Student: The target is a heavy-metal cation transporting ATPase from Bacillaceae, possibly just one domain: MKEMTIFIKEATSEQPVQTLETILMKMDGIERALVDIEDGEVKITYNENQLSQEQIFLRIKQSGMHPSDGGQ

The starting binder is a nanobody, numbered sequentially along its chain: QVQLVESGGGLVQPGGSLRLSCAASGIDFIIEAMGWYRQAPGKQRELVARSSSSGIIEYADSVKGRFTISRDNDKSTVYLQMNSLKPEDTAVYYCNIEWRLPGLGVLRRSWGQGTQVTVSS

Computed backbone of the complex, before any changes:
């Protein structure tokens, strides 16, 4: 299991968070996610043998959200 | 969807006590954890105490034996009893909850506005 941190500017309001939840729950290999609705920080725990960080990032982008690399 | 109302902060002498409370309100939420973080000027926000719905309680080492977290699940309220307060405990204290919508597994973290605790001689 690995953890990634991304910032999603939309993930501070109800509808975008629900969209994100739907996307992540459909991806095999997502163990859990924690959304901080104060700043849109999303911590995702995933199985690196099933998913790459790049695949998760791309899927979120494809939904129309604007994920950014938090660098940390 | 979830609103947090904090109270109980203030100015106190070293060795004194304060009791913080934080009530969560809203529609259709399931609380997975409630807790308290603090942030002193120029420092990072740090965990003070956390109580999970599964019964796990965590304390920062610096507060063990002096602070006690408790919950009233019927009121969706968390308390922090702070005894034997020291100047080093001076900070803004933030209520924190981790919660989810029914039927969904992604957790959401929400914060209170913060309440100032000042311990000075």
């Amino acid at each position: 299991m690995k953890e990634m941190t991304i910032f999603i500017k939309e993930a501070t309001s109800e509808q975008p968070v629900q969209t994100l939840e739907t996307i992540l729950m459909k991806m095999d290999g997502i163990e859990r996610a924690l959304v901080d609705i104060e700043d849109g920080e999303v911590k995702i725990t995933y199985n690196e043998n099933q998913l790459s960080q790049e695949q998760i990032f791309l899927r979120i982008k494809q939904s129309g959200m604007h994920p950014s690399d938090g660098g940390q | 969807q979830v609103q947090l109302v904090e109270s109980g902060g203030g100015l106190v002498q070293p060795g004194g006590s304060l009791r913080l409370s934080c009530a969560a309100s809203g529609i259709d939420f399931i609380i997975e954890a409630m807790g308290w973080y603090r942030q002193a000027p120029g420092k990072q926000r740090e965990l003070v105490a956390r109580s999970s719905s599964s019964g796990i309680i965590e304390y920062a080492d610096s507060v063990k034996g002096r602070f006690t977290i408790s919950r009233d699940n019927d009121k969706s309220t968390v308390y922090l009893q702070m005894n034997s307060l020291k100047p080093e405990d001076t900070a803004v204290y933030y209520c924190n909850i981790e919660w989810r919508l029914p039927g969904l597994g992604v957790l959401r973290r929400s914060w209170g506005q913060g309440t100032q605790v000042t311990v000075s001689s």

Where do they meet?

Tutor: The target offers a helical face carrying Glu14, Val17, Gln18, Glu21, Leu24 and Met25, a strand from Arg32 to Asp36, and a loop with Ile37 and Glu38. The binder's CDR3 loop lies against the helix and pairs with the strand. From the binder's framework, Arg45 forms a salt bridge with target Glu38, and Trp111 hydrogen-bonds to target Asp36. All structures and binding effects here are predictions and may be mistaken.

Student: Tell me whether the CDR3 edit G105Q affects binding.

Tutor: It isn't predicted to. Glutamine only grazes target Met25, as glycine does. Binder Leu104 gains contact with that methionine, but the starting design remains the running best.

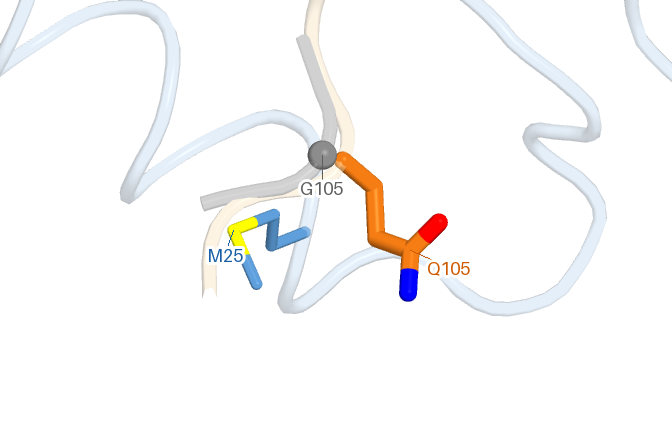
G105Q beside target Met25, with the old side chain gray, the new one orange and target residues blue. Throughout, dashed lines are the polar contacts of just the one model drawn; the discussion ignores those that don't recur across predictions.

Student: Is R109I a favourable change?

Tutor: No, it is predicted to be unfavourable. Binder Arg109 rests on target Leu34 and Asp36 while its backbone hydrogen-bonds to Val35 and Ile37. Isoleucine leaves no reliable binding arrangement, perhaps because a long, positive side chain better suits the acidic surroundings.

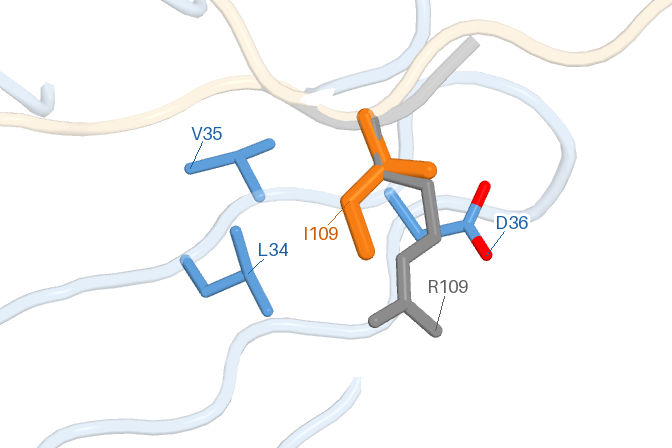
R109I with target Leu34, Val35 and Asp36.

Student: Could G105P boost binding?

Tutor: No, predicted binding stays level. Proline and binder Leu104 both settle against target Met25, and binder Glu98 meets target Leu34, but binder Leu101 leaves target Gln18. The changes may offset each other.

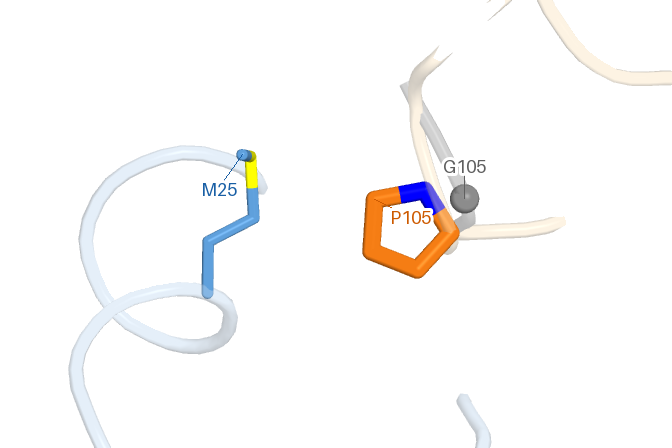
G105P with target Met25.

Student: Would the W99Y variant be preferred over the running best?

Tutor: Yes, it is predicted to bind better and becomes the running best. Binder Trp99 has no lasting target contact, whereas tyrosine brushes target Ile37. Binder Leu104 also reaches target Met25, but that happens in neutral variants too, so the contacts don't fully explain the gain.

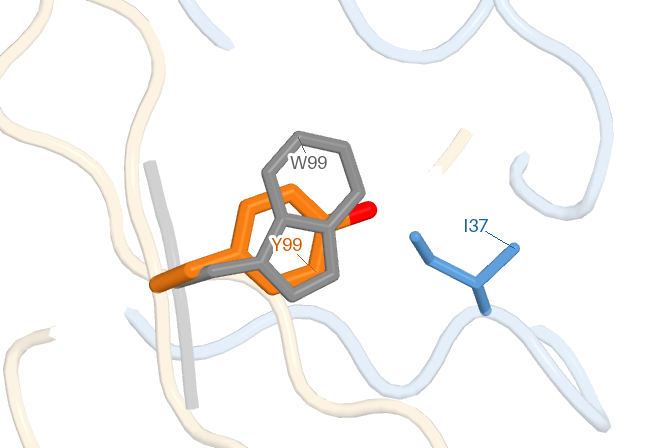
W99Y with target Ile37.

Student: What happens to affinity with R108F?

Tutor: Predicted affinity falls sharply. Binder Arg108 forms salt bridges with target Glu14 and Glu21 and leans on Val17. With phenylalanine, the complex has no dependable placement. A rigid ring may fit poorly between those acids.

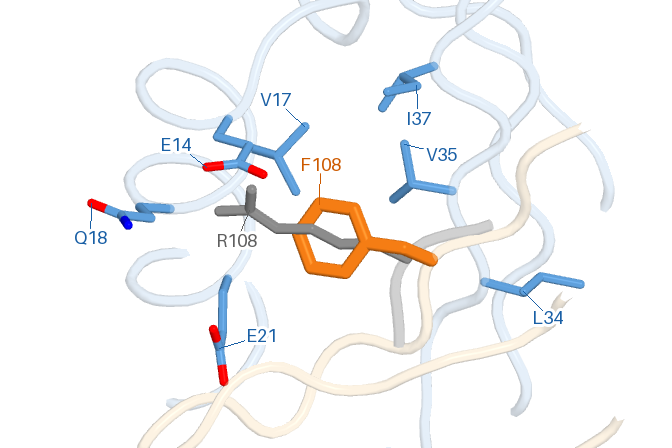
R108F with target Glu14, Val17 and Glu21.

Student: Is R108G likely to hurt the interaction?

Tutor: Yes, badly, by prediction, and the binder's placement becomes uncertain. Glycine removes both the charge and the carbon chain covering target Val17, so either loss could matter.

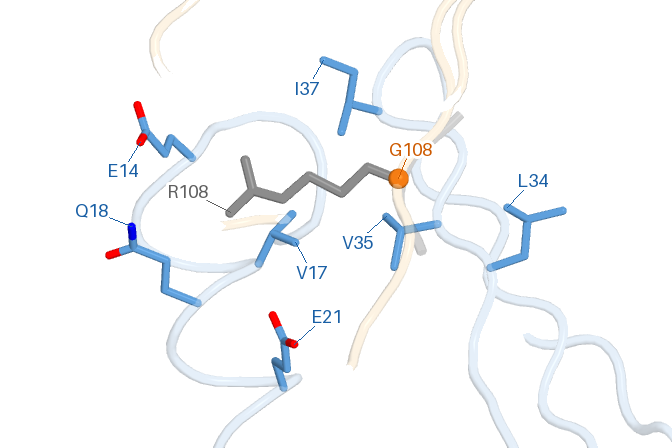
R108G with target Glu14, Val17 and Glu21.

Student: Tell me whether R108Y affects binding.

Tutor: It seems to: predicted binding weakens greatly, with no settled arrangement. Tyrosine's hydroxyl could in principle hydrogen-bond to a target glutamate, but apparently that does not make a ring acceptable here.

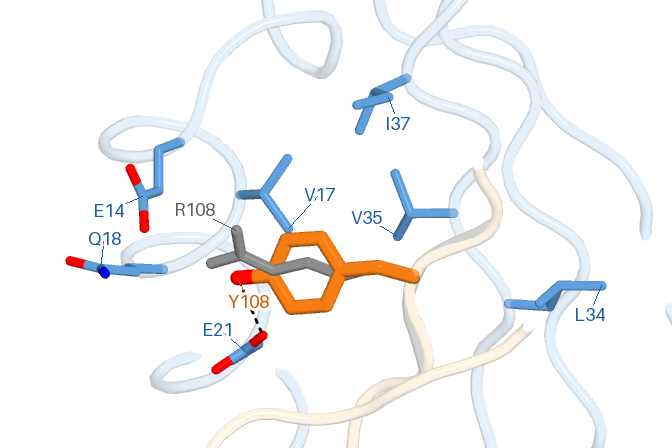
R108Y with target Glu14, Val17 and Glu21.

Student: Is L107F favourable?

Tutor: It is predicted to be neutral. Like leucine, phenylalanine lies on target Leu34 and makes backbone hydrogen bonds with Ala33 and Val35. It also reaches target Arg32, which gains a salt bridge with binder Glu98 but sits near the like charge of binder Arg50. Meanwhile, binder Leu101 and Leu104 lose target Gln18 and Glu21, respectively. The running best keeps Leu107.

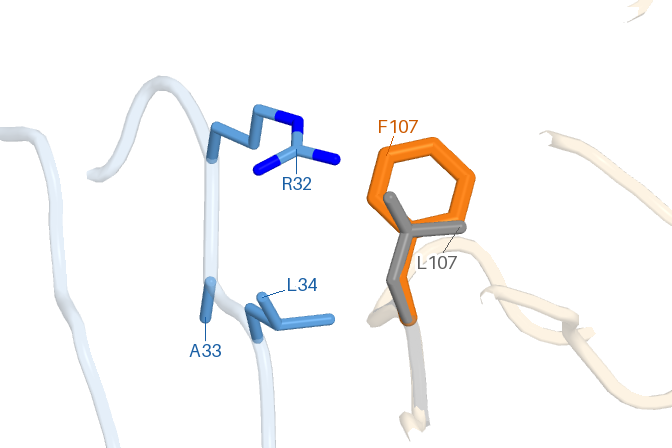
L107F with target Arg32, Ala33 and Leu34.

Student: Could R109Y boost binding?

Tutor: No, it is predicted to reduce binding greatly. Arginine's contacts along the target strand give way to an uncertain placement. Aromatic bulk seems a poor substitute for a flexible, positive side chain beside target Asp36.

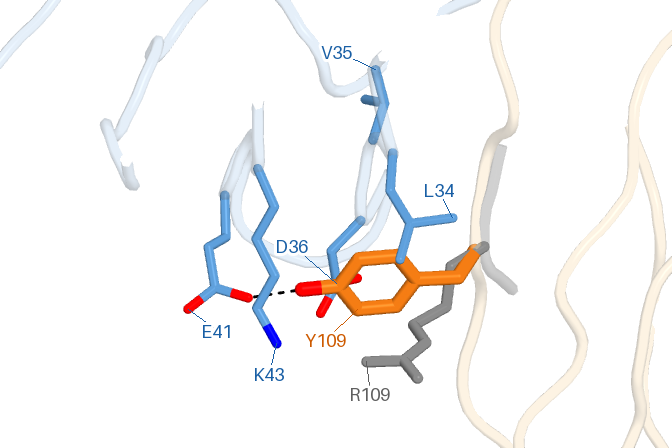
R109Y with target Leu34, Val35 and Asp36.

Student: Would a variant with L101D and L107G be preferred?

Tutor: No, the running best is predicted to bind better. Binder Leu101 contacts target Gln18, and binder Leu107 covers target Leu34. Without them, no convincing complex emerges. An acid near an acidic helix or a floppier paired strand could be responsible, and the edits cannot be separated.

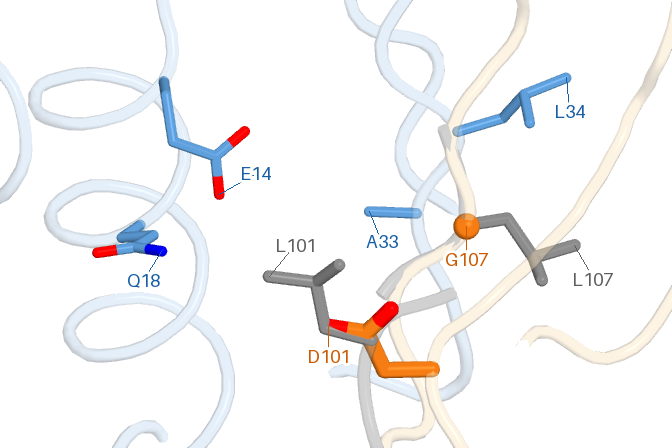
L101D and L107G with target Glu14, Gln18, Ala33 and Leu34.

Student: What happens to affinity with R108K?

Tutor: Predicted affinity drops steeply, and the binder has no trustworthy placement. Lysine keeps the positive charge, so charge alone is insufficient. Shape probably matters: arginine's broad tip can span target Glu14 and Glu21 more readily than a single amine.

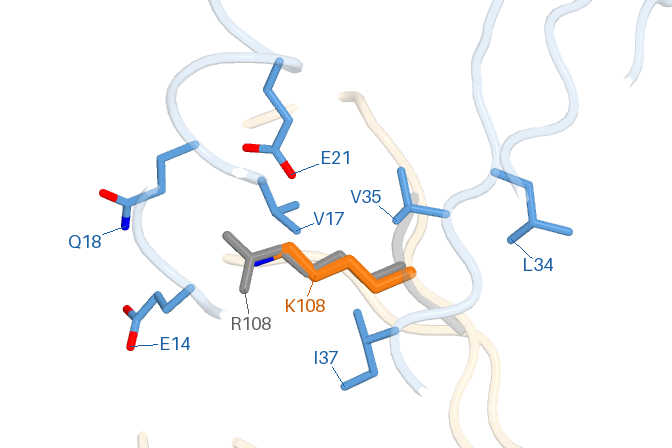
R108K with target Glu14, Val17 and Glu21.

Student: Are G105Q and S110W together likely to hurt?

Tutor: No, they are predicted to help greatly, and both enter the running best. Binder Gln105 still only skims target Met25. Binder Ser110 has no persistent contact, but tryptophan lays its broad ring against target Ile37 and Glu38. Since G105Q alone is neutral in the starting design, tryptophan probably supplies the gain.

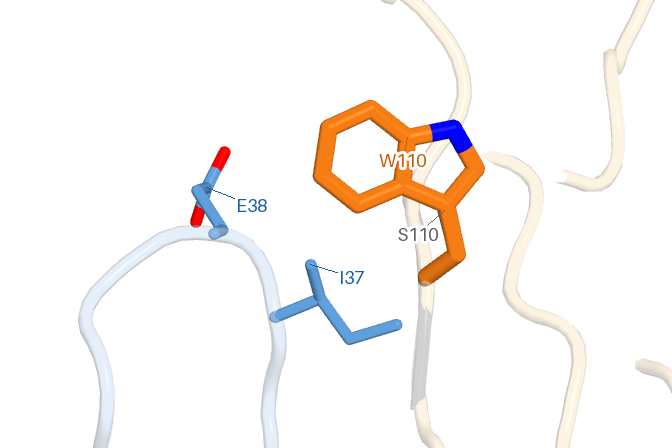
S110W with target Ile37 and Glu38.

Student: Tell me whether L104I affects binding.

Tutor: It seems to: predicted binding improves, making this the running best. Both side chains rest on target Glu21 and Met25, so the contacts don't explain why. Isoleucine's branching near the backbone may steady the loop.

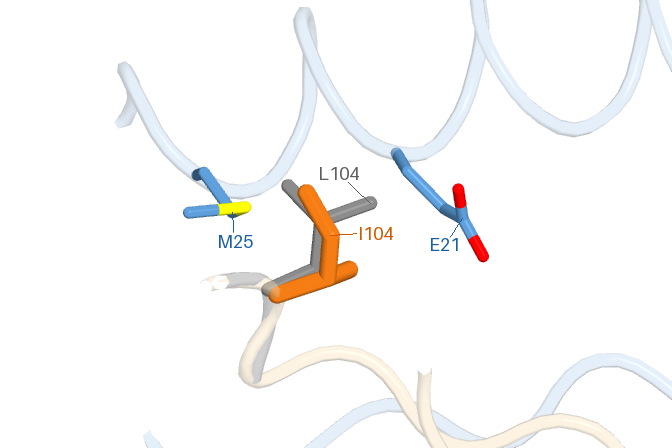
L104I with target Glu21 and Met25.

Student: Is V106I with R108I favourable?

Tutor: The pair is predicted to be neutral and is not carried forward. Binder Val106 touches target Glu21, Leu24 and Ala33. Isoleucine there drops Leu24, adds Val17, Leu20 and Met25, and makes a backbone hydrogen bond to Glu21. Binder Ile108 loses both salt bridges but keeps arginine's contacts with target Val17 and, in this background, Ile37.

Elsewhere, binder Tyr99 hydrogen-bonds to target Glu14, binder Gln1 meets target Glu14 and Ile37, and binder Ile104 leaves target Met25. So the salt bridges are dispensable in this setting, perhaps because compact hydrophobic packing and the new contacts compensate.

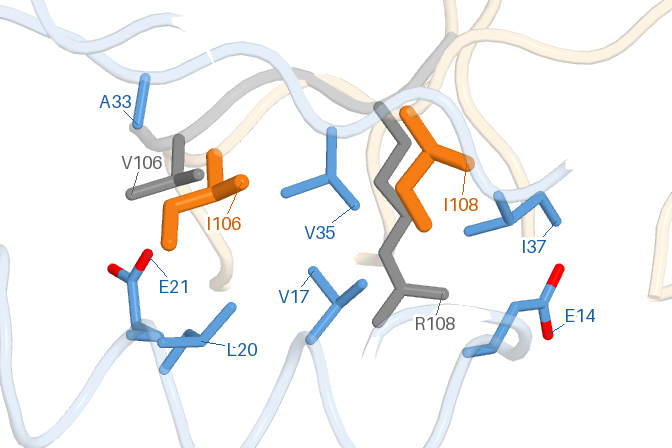
V106I and R108I with target Glu14, Val17, Leu20, Glu21 and Ile37.

Student: Could V106W boost binding?

Tutor: No, it is predicted to reduce binding. Tryptophan keeps valine's partners, adds target Met25, Ile30 and Arg32, and hydrogen-bonds to the backbone of Glu21. More contact need not mean a better fit, and the ring may crowd the space between helix and strand.

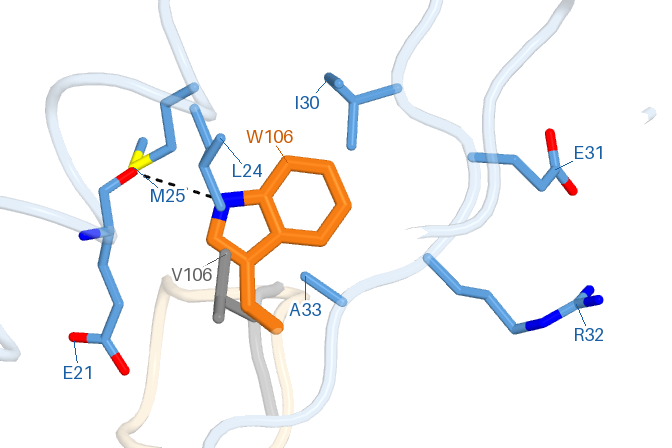
V106W with target Glu21, Leu24, Met25, Ile30, Arg32 and Ala33.

Student: Would a variant with E98G and R109D be preferred?

Tutor: No, the running best is predicted to bind far better. There, binder Glu98 forms a salt bridge with target Arg32 and touches Leu34. The variant removes that side chain and puts an acid at binder position 109, near target Lys43 but also Asp36. No reliable complex results, and either edit could be to blame.

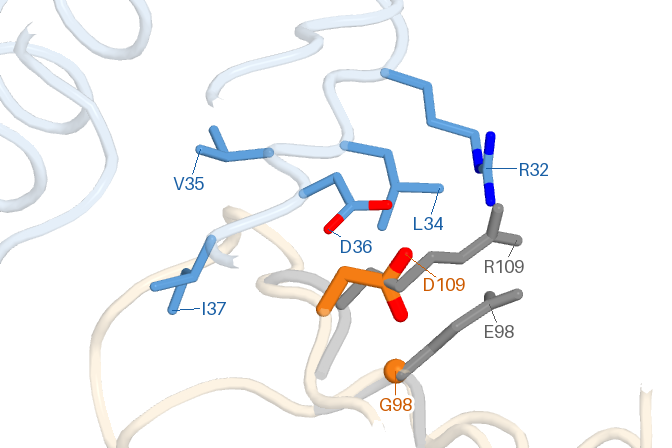
E98G and R109D laid onto the earlier design's pose, with target Arg32, Leu34 and Asp36.

Student: What happens to affinity with E98L and R108Y?

Tutor: Predicted affinity falls sharply, leaving the placement unresolved. Neither new side chain can form the old salt bridges to target Arg32, Glu14 and Glu21. R108Y alone is very damaging in an earlier background, so this says little about E98L.

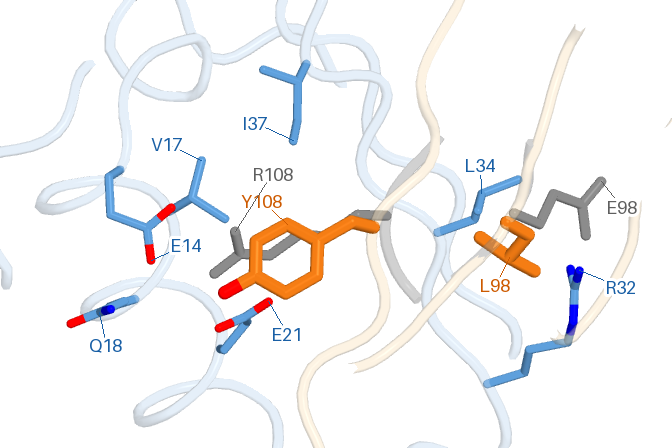
E98L and R108Y laid onto the earlier design's pose, with target Glu14, Glu21 and Arg32.

Student: Are Y99R and V106L likely to hurt?

Tutor: Yes, they are predicted to hurt greatly. Binder Arg99 trades tyrosine's light touch on target Ile37 for a salt bridge with Glu21, and binder Leu106 adds target Met25. Binder Leu101 replaces Ile104 against target Glu21, binder Gln105 engages target Arg32 and Ala33, and binder Trp110 loses target Glu38. The loop seems to shift unfavourably, though neither edit can be singled out.

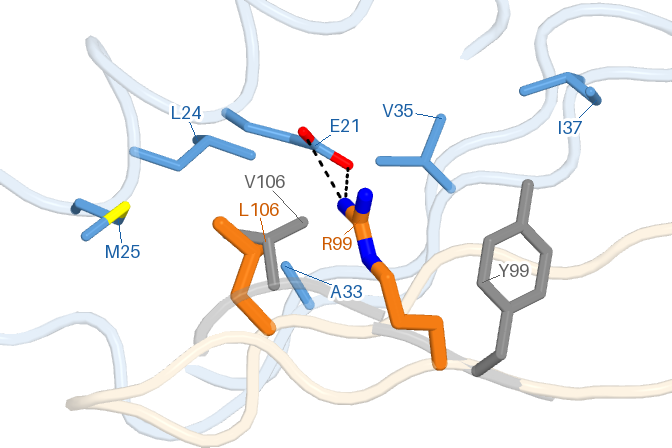
Y99R and V106L with target Glu21, Leu24, Met25, Ala33 and Ile37.

Student: Tell me whether V106I alone affects binding.

Tutor: It isn't predicted to. Isoleucine keeps target Glu21, Leu24 and Ala33 and adds Met25. The extra carbon appears tolerated without benefit, so the running best keeps valine.

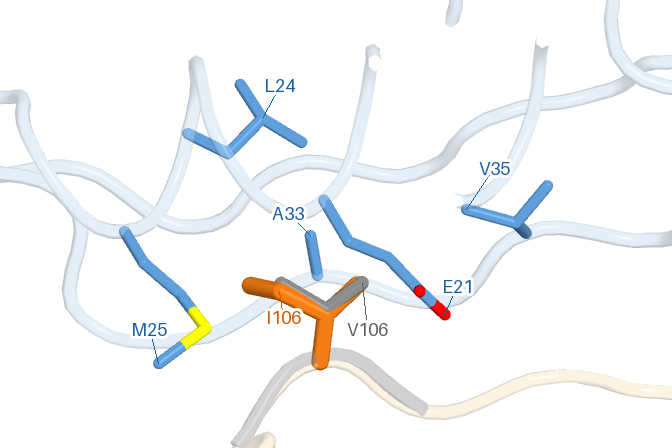
V106I with target Glu21, Leu24, Met25 and Ala33.

Student: Which design is best overall?

Tutor: The one carrying W99Y, G105Q, S110W and L104I, which has a confidently modelled interface and is predicted to bind far better than the start: QVQLVESGGGLVQPGGSLRLSCAASGIDFIIEAMGWYRQAPGKQRELVARSSSSGIIEYADSVKGRFTISRDNDKSTVYLQMNSLKPEDTAVYYCNIEYRLPGIQVLRRWWGQGTQVTVSS

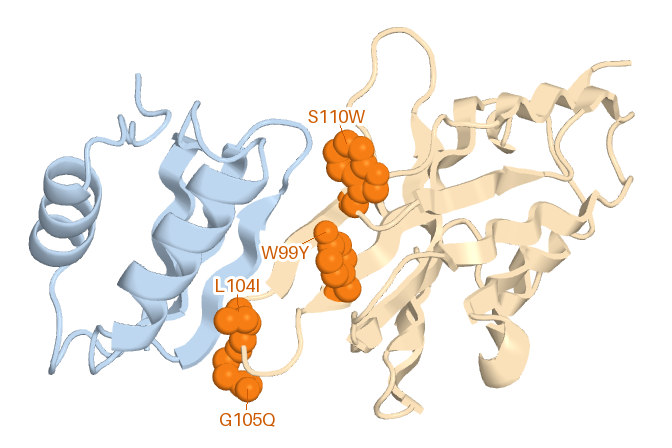
The final complex, with the target pale blue, the binder pale orange and side chains that differ from the start as orange spheres.

Student: What does this target want from a binder?

Tutor: The predictions favour a CDR3 whose Leu107 and Arg109 pair through their backbones with the target strand from Ala33 to Ile37. Binder position 107 also accepts phenylalanine, while 109 does best as arginine. They favour tryptophan at binder position 110 over target Ile37 and Glu38, tyrosine at 99, isoleucine at 104 against the helix, and valine or isoleucine at 106. Position 105 is permissive.

Binder Arg108 suits target Glu14 and Glu21, although isoleucine is tolerated there alongside Ile106. The best design also retains binder Glu98 opposite target Arg32, and framework Arg45 and Trp111 around target Glu38 and Asp36.

The predictions argue against aromatic rings, glycine or lysine at binder position 108, isoleucine or tyrosine at 109, and tryptophan at 106. An added salt bridge or extra contact is no guarantee of better predicted binding.